Interviewer: The site centres on a phenylalanine near the end of the target, an ArsR family transcriptional regulator.

Its sequence: MAKDLLNILKCLCDENRLRMLCLLRKKPLFVCEIESILKMNQSNVSKHLAKLKDNEIINSEKESQFVKYIINEEIIKKYPFINDIIEEALKFEKCKKDMEILNSIKSSGIFICKTKK

The starting minibinder, 83 residues long: SREAKKEEAIRLNDRAGELYAQLEKLGLPEYEKRIERLAKRNFEEVFKAIINADEVSEEDFIEVIARAREIIAEFEEILAANQ

Structure prediction before any mutation:
């Protein structure tokens, strides 16, 4: 069994990481947006994002002075079941509420992130 | 209705973001601190209400809408003065 598969399954076995993946499946997001939507503090959000990134499930990009996270489509192609897990997670009430909040935020994430301080 | 006022607050927050982007594109160093203070005020008084909408009464949304309109008016004033 490939160690990558086992590590991915362990990484997906966390409610908060699944919530983050549901959001990121919709569109790339800044850390401050994820914090605001999930109502989690920065250190907790950053810890979970680091775990997702270490397992190559998400990538990061620099945009201006902020870091934006995005689903790694290469890992989805290699392990299509990840998308199936996200689809099931989207049926969960917490994820539905997270997506409702995300859909109500049409402003640029930079507008939101620059206000954090 | 509460839902109608929630939707208005969302629309106004989106409008504030559009104006903010226009002001940032202009690069107005003498207005930078004022624009930053308005954006922080929008985050605290408008954006937070939107993301916690289930906990916000219709009466509170009336106040949120008023604050959003004030912020938009300030952004529009700066924009008009520099175009």
């Amino acid at each position: 069994m490939a160690k990558d598969l086992l590590n991915i399954l362990k990484c997906l076995c966390d409610e908060n990481r699944l919530r983050m993946l549901c959001l990121l499946r919709k569109k790339p997001l800044f850390v401050c947006e994820i914090e605001s939507i999930l109502k989690m503090n920065q250190s907790n959000v950053s810890k979970h994002l680091a775990k997702l990134k270490d397992n190559e499930i998400i990538n990061s990009e620099k945009e201006s002075q902020f870091v934006k996270y995005i689903i790694n489509e290469e890992i989805i192609k290699k392990y299509p079941f990840i998308n199936d897990i996200i689809e099931e997670a989207l049926k969960f009430e917490k994820c539905k509420k997270d997506m409702e909040i995300l859909n109500s935020i049409k402003s640029s994430g930079i507008f939101i992130c620059k206000t954090k301080k | 209705s509460r839902e109608a006022k929630k939707e208005e607050a969302i629309r106004l927050n989106d409008r504030a973001g559009e104006l903010y982007a226009q002001l940032e594109k202009l690069g107005l160093p003498e207005y930078e601190k004022r624009i930053e203070r308005l954006a922080k005020r929008n985050f605290e008084e408008v954006f937070k209400a939107i993301i916690n909408a289930d906990e916000v009464s219709e009466e509170d949304f009336i106040e949120v809408i008023a604050r959003a309109r004030e912020i938009i008016a300030e952004f529009e004033e700066i924009l008009a003065a520099n175009q």

How is that ring held?

Designer: The target's Phe111 lies against Ala16 and Tyr20 on binder helix 1, and Ala39 and Asn42 on helix 2. Every structure and outcome here is a prediction, with no binding measured.

Interviewer: In the first step, binder residue Ala39 touches the target's Phe111, and binder residue Ile51 meets its Ser36, Lys39 and Ile101. Are A39M and I51W likely to strengthen binding?

Designer: No, they probably weaken it greatly. No reliable complex emerges, perhaps because both add bulk where the chains already meet.

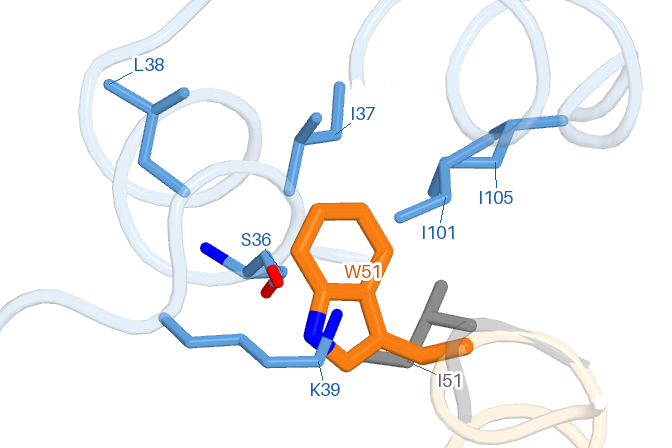
I51W overlaid on the earlier pose near Ser36 and Ile101, with the old side chain gray, the new orange and target residues blue. Throughout, dashed lines are the polar contacts of just the one model drawn; the text counts only contacts that most of the models share.

Interviewer: The binder's Phe47 rests on the target's Ser36, Ile105 and Ile112. Does F47Y, with I51V at the Ser36 and Ile101 contact, strengthen the hold?

Designer: No, predicted binding stays roughly level, so the start remains the working design. Tyr47 keeps that packing and hydrogen-bonds to Ser36, while Val51 keeps Ile101 but leaves Ser36. The differences may cancel.

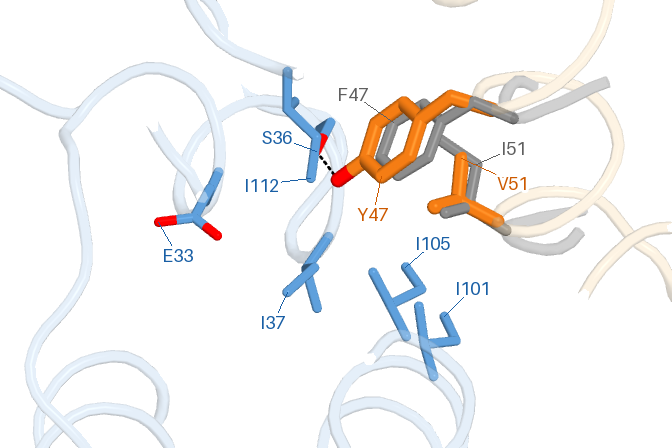
F47Y and I51V near Ser36, Ile105 and Ile112.

Interviewer: Y20N removes the binder's ring against Phe111, and F47A the one against Ile105 and Ile112. Does that favour binding?

Designer: It strongly disfavours it in the prediction, leaving no dependable pose. Losing two large hydrophobic surfaces together may be too much.

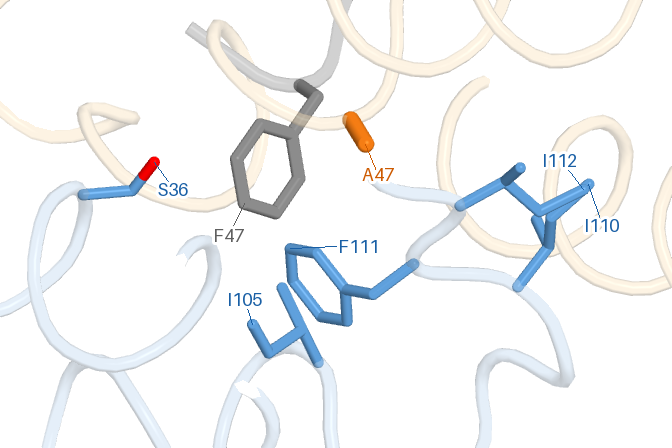
F47A near Ile105 and Ile112.

Interviewer: The binder's Gly17 grazes the target's Ser107 and Phe111, and Ile51 leans on Ser36 and Ile101. Should I expect a boost from G17Q and I51L?

Designer: No, expect a decline. The placement becomes uncertain, so no contact explains it, though a long polar glutamine may suit Phe111 poorly.

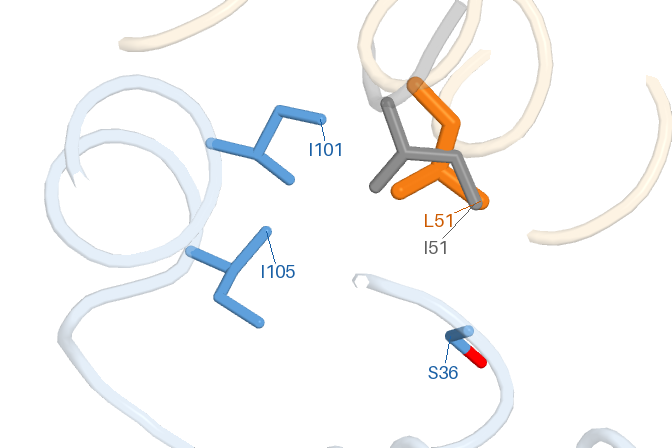
I51L near Ser36 and Ile101.

Interviewer: Binder Asp14 touches target Lys106, Ala39 touches Phe111, Phe47 covers Ile105 and Ile112, and Asn52 brushes Lys39. Can I order D14Y, A39Q, F47L and N52E without losing binding?

Designer: No, binding likely drops sharply. With four replacements and no trustworthy pose, the cause is unclear.

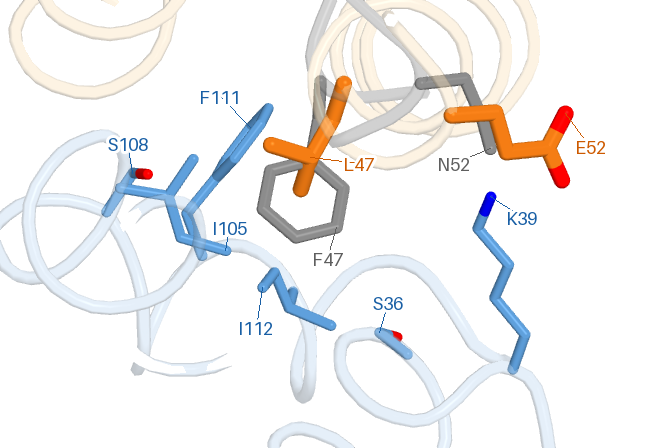
F47L and N52E near Ile105, Ile112 and Lys39.

Interviewer: The binder's Asn13 hydrogen-bonds to Ser107, and its Tyr20 lies on Phe111. Are N13R and Y20E likely to strengthen binding?

Designer: No, they probably weaken it severely. The chains find no convincing arrangement; a carboxylate is presumably a poor substitute for a ring beside Phe111.

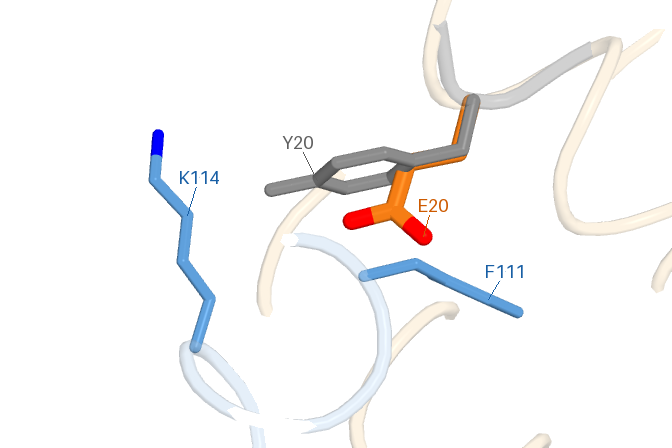
Y20E overlaid on the earlier pose near Phe111 and Lys114.

Interviewer: Binder residues Tyr20 and Asn42 flank Phe111, Glu24 pairs with the target's Lys114, and Phe47 covers Ile105 and Ile112. Do Y20L, E24K, N42L and F47W tighten the hold?

Designer: No, modelled binding gets much weaker, with no settled pose. Turning a salt bridge into two neighbouring positive charges could contribute, but no replacement is isolated.

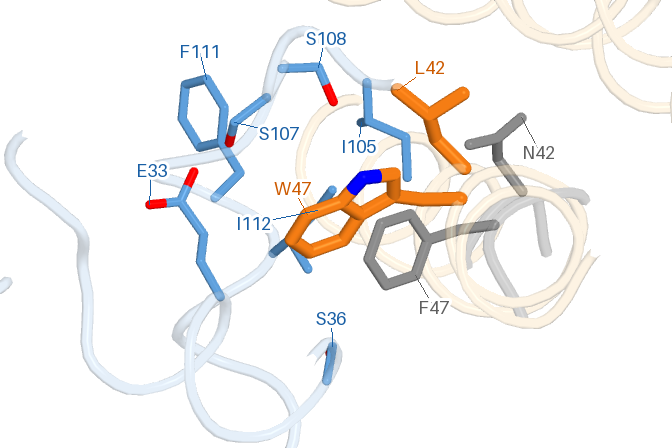
F47W and N42L near Ile105, Phe111 and Ile112.

Interviewer: Binder Asn13 bonds to Ser107, Phe43 lies on the target's Ile112, Thr115 and Lys116, and Ala21 and Glu44 have no steady partner. Do N13I, A21F, F43H and E44K favour binding?

Designer: They favour it greatly in the prediction, and this becomes the working design. His43 still packs on Ile112 and Thr115, and hydrogen-bonds to Thr115 and the backbone of Phe111 and Ile112. Ile13 meets the target's Ser108, and the binder's Val46 reaches Phe111 and Ile112. Phe21 and Lys44 make no lasting contact, and Glu24's salt bridge goes. A ring that both packs and bonds plausibly suits this partly polar patch, though the four share the credit.

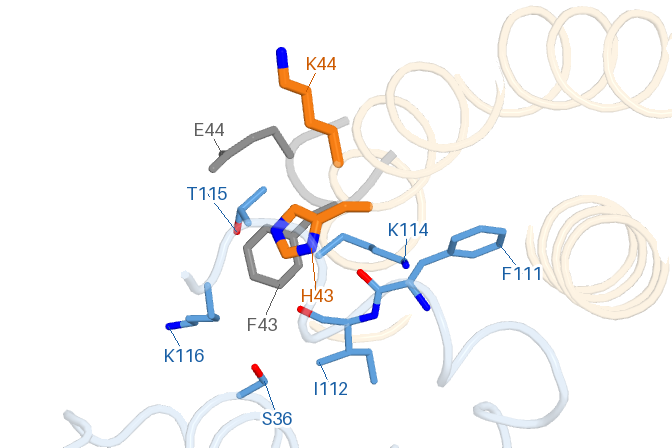
F43H and E44K near Phe111, Ile112 and Thr115.

Interviewer: Now binder Ile10 skims target Ser104, Ile13 touches Ser108, Tyr20 meets Ile110, Phe111 and Lys114, and His43 has those bonds. Should I expect a boost from I10V, I13H, Y20Q and H43L?

Designer: No, expect a steep decline, with no credible pose. Leucine cannot make histidine's side-chain hydrogen bonds and glutamine lacks tyrosine's ring; either could matter.

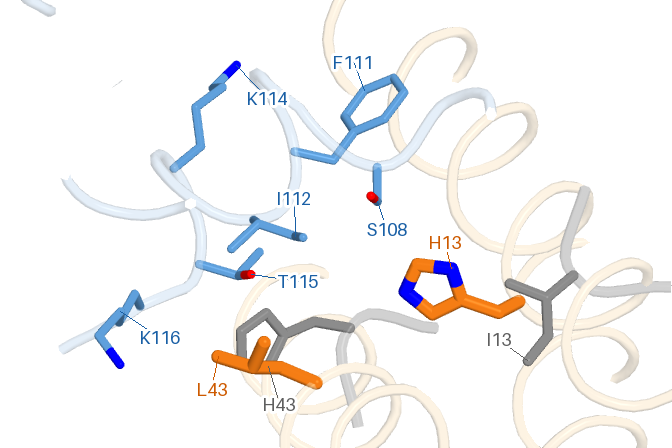
H43L and I13H near Ser108, Ile112 and Thr115.

Interviewer: Binder Ala16 touches Phe111, Glu36 pairs with Lys114, Lys40 touches Thr115, and Ile51 meets Ser36 and Lys39. Can I safely order A16Y, E36W, K40R and I51V?

Designer: No, binding likely falls a long way, and the pose is unresolved. Val51 was tolerated earlier, so I suspect crowding by the new rings or the lost salt bridge.

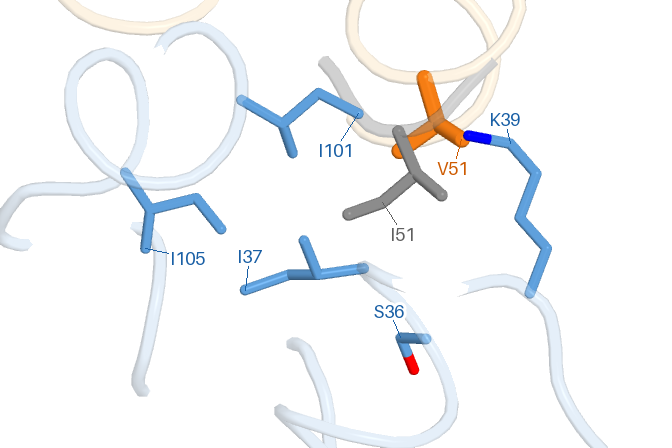
I51V overlaid on the earlier pose near Ser36 and Lys39.

Interviewer: The binder's Ala39 touches Phe111 and Lys114, and its Ile50 rests on Ser104 and Ile105. Are A39V and I50K likely to strengthen binding?

Designer: No, they probably weaken it greatly. No clear complex forms. Burying a charge against Ile105 could be costly, as could enlarging Ala39.

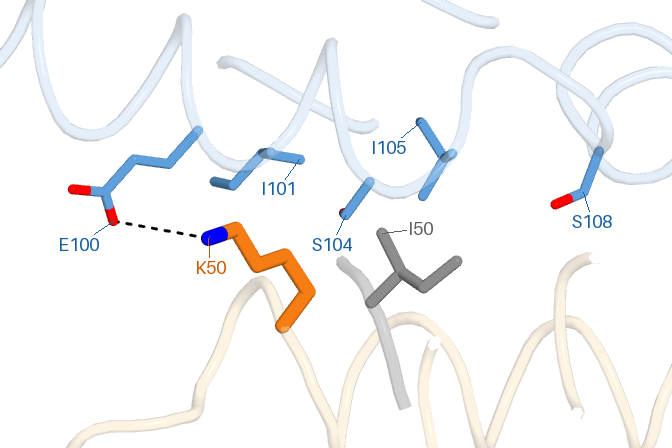
I50K near Ser104 and Ile105.

Interviewer: Binder Asn42 touches Phe111, while Ile51 packs on Ser36 and bonds through its backbone to Lys39. Do N42F and I51D strengthen the hold?

Designer: No, predicted binding gets far weaker, without a reliable pose. A ring may crowd Phe111, and aspartate gives up greasy packing.

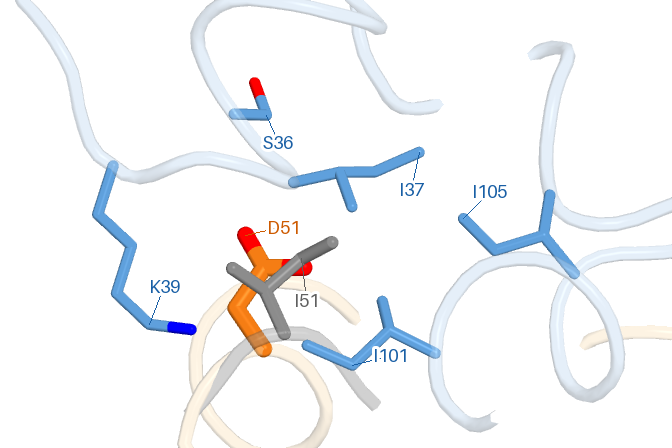
I51D overlaid on the earlier pose near Ser36 and Lys39.

Interviewer: Binder Gly17 only brushes Ser107, Ile110 and Phe111, and Asn42 borders that same ring. Do G17V and N42L favour binding or disfavour it?

Designer: They favour it, as modelled, and join the working design. Both pack on Phe111, and Glu24 regains Lys114, although Asp14 loses a bond to Ser107's backbone. Modest hydrophobic side chains probably enclose the ring better than glycine and an amide. Leu42 was also in an earlier losing set, so a group's result cannot condemn each member.

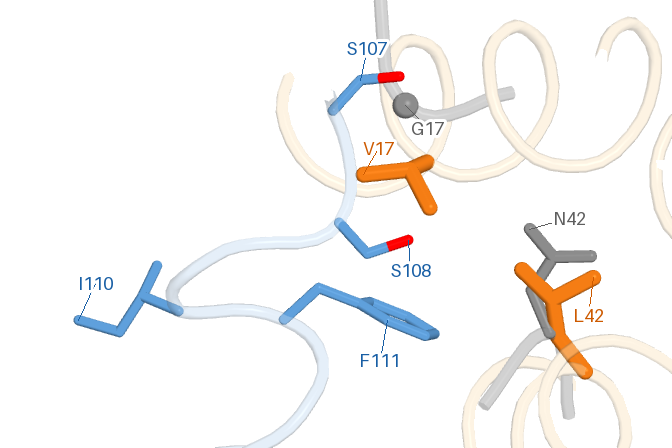
G17V and N42L near Ile110 and Phe111.

Interviewer: The binder's Ile10 sits on Ser104, and its Leu42 on Phe111. Should I expect I10M and L42A to boost binding?

Designer: No, expect a large decline. Both keep their partners, so the contacts don't explain it, though alanine presumably covers less of the ring.

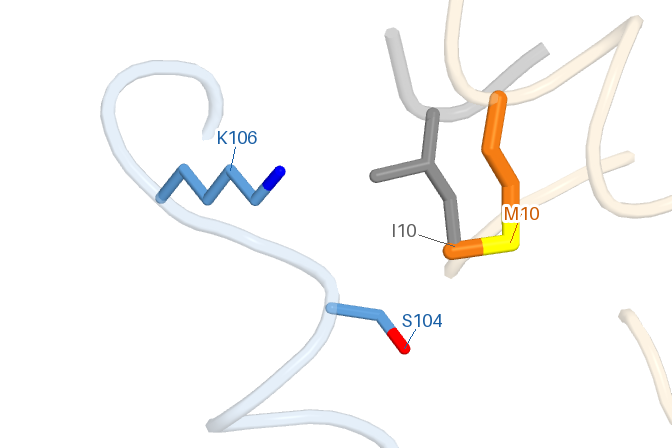
I10M near Ser104 and Lys106.

Interviewer: Binder Lys40 grazes the target's Thr115 and Lys117, and Phe47 covers Ser36, Ile105 and Ile112. Can I order K40Q and F47E without worrying?

Designer: Yes, binding should improve, and both enter the working design. Gln40 hydrogen-bonds to Thr115's backbone and packs on Lys117, while Asp14 regains Lys106 and Ser107's backbone. Glu47 merely brushes Ser36, so the old ring is dispensable here. Both replacements make the binder more negative, which may suit the target's lysine-rich tail.

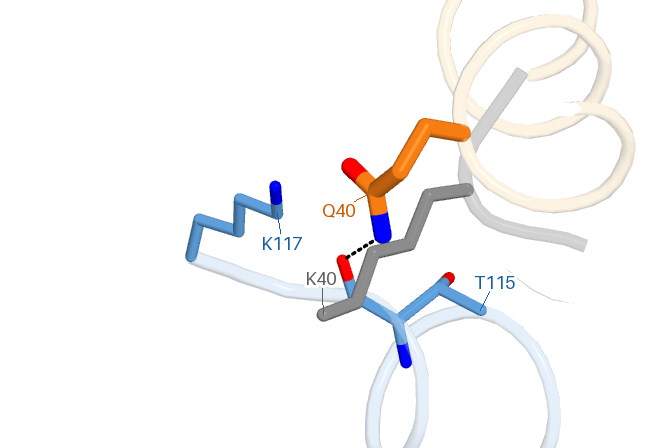
K40Q near Thr115 and Lys117.

Interviewer: Binder residues Val17 and Ala39 both touch Phe111. Are V17I and A39V likely to strengthen binding?

Designer: No, they probably weaken it. Ile17 additionally reaches Ser107 and Ser108, and Val39 reaches Thr115, but Asp14 and Gln40 lose their bonds to the target's backbone, and Asp14 leaves Lys106. The extra bulk may push those partners apart.

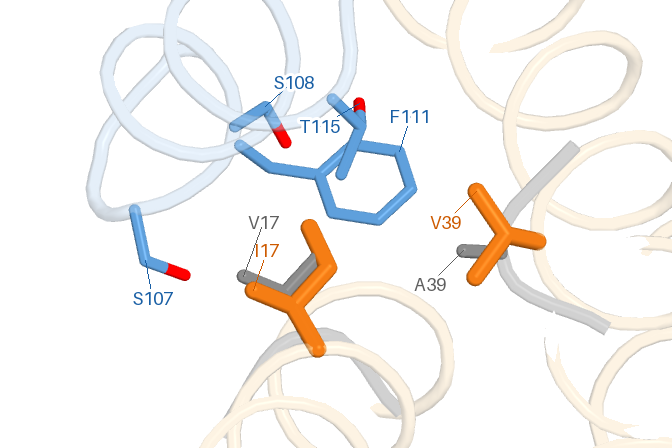
V17I and A39V near Ser107, Phe111 and Thr115.

Interviewer: Binder Val17 lies on Phe111, and Ile51 meets Ser36 and Lys39. Do V17M and I51R strengthen the hold?

Designer: No, computed binding gets much weaker. Met17 stays on Phe111 and Arg51 adds hydrogen bonds to Ser36, but Asp14 loses Ser107 and Ala39 loses Phe111. The longer side chains may shift the binder, trading central contacts for peripheral ones.

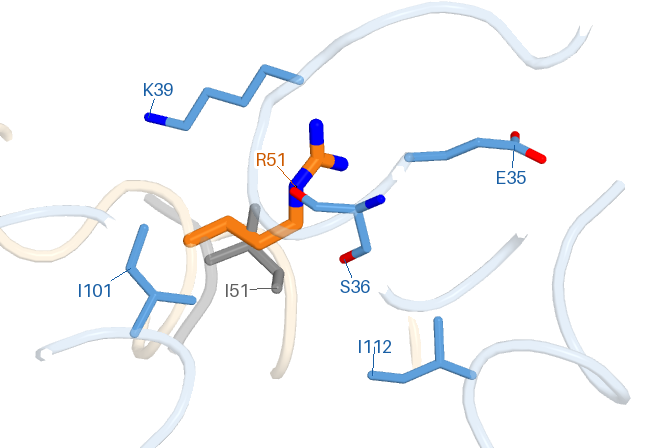
I51R near Ser36 and Lys39.

Interviewer: The binder's Phe21 now lies against Ile110, Phe111 and Lys114, with Leu42 also on Phe111. Do F21A and L42H favour binding?

Designer: They disfavour it in the prediction. Ala21 has no steady partner, His42 still touches Phe111, and Asp14 loses its bond to Ser107's backbone. Less hydrophobic cover around the ring is a likely cause.

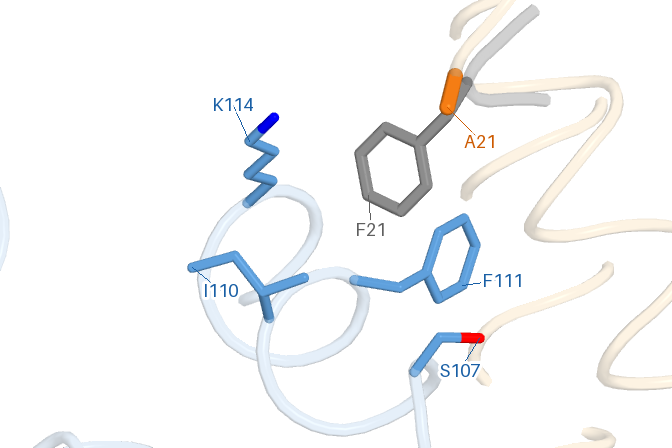
F21A near Ile110, Phe111 and Lys114.

Interviewer: Binder Asp14 touches Lys106 and hydrogen-bonds to Ser107, and Ala39 adjoins Phe111. Should I expect a boost from D14V and A39Y?

Designer: No, expect a steep decline, with no dependable pose. Valine cannot make aspartate's side-chain bonds, and tyrosine may not fit where alanine does.

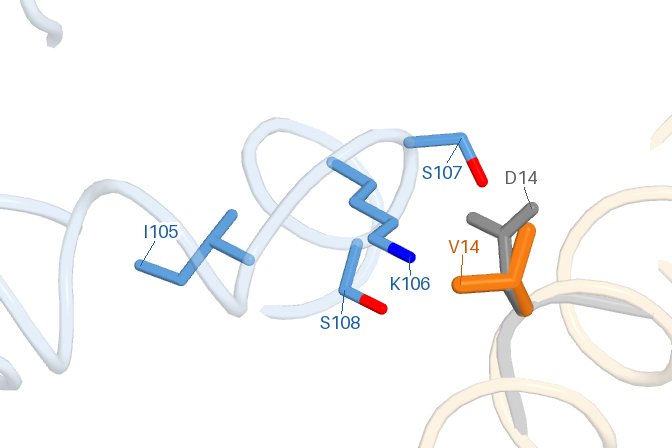
D14V overlaid on the earlier pose near Lys106 and Ser107.

Interviewer: Which design comes out best?

Designer: The one carrying N13I, G17V, A21F, K40Q, N42L, F43H, E44K and F47E. Its interface is confidently modelled, and its predicted binding is far better than the start's.

Its sequence: SREAKKEEAIRLIDRAVELYFQLEKLGLPEYEKRIERLAQRLHKEVEKAIINADEVSEEDFIEVIARAREIIAEFEEILAANQ

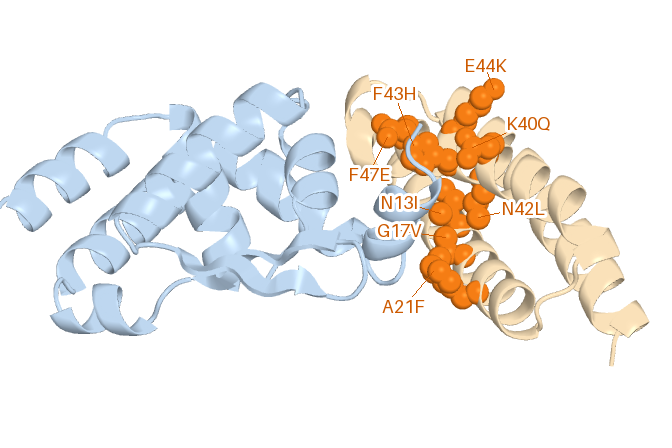
The final complex, with the target pale blue, the binder pale orange and side chains that differ from the start as orange spheres.

Interviewer: What does this target want from a binder?

Designer: The predictions favour a close hydrophobic enclosure for Phe111, built from the binder's Val17, Tyr20, Phe21, Ala39, Leu42 and Val46. Around it they favour polar partners: Asp14 for Ser107, Glu24 for Lys114, and Gln40 and His43 for Thr115, with His43 also packing on Ile112. Further along, the binder's Ile50 covers Ser104 and Ile105, Ile51 rests on Ser36, and Asp54 pairs with the target's Lys97, despite lying near its like-charged Glu100.

They argue against enlarging Ala39, going beyond valine at 17, removing Tyr20's ring or Asp14's carboxylate, and putting charge at 50 or 51. Extra contacts seem not to pay when they displace existing hydrogen bonds. Since every step combines replacements, these preferences for individual positions remain inferences.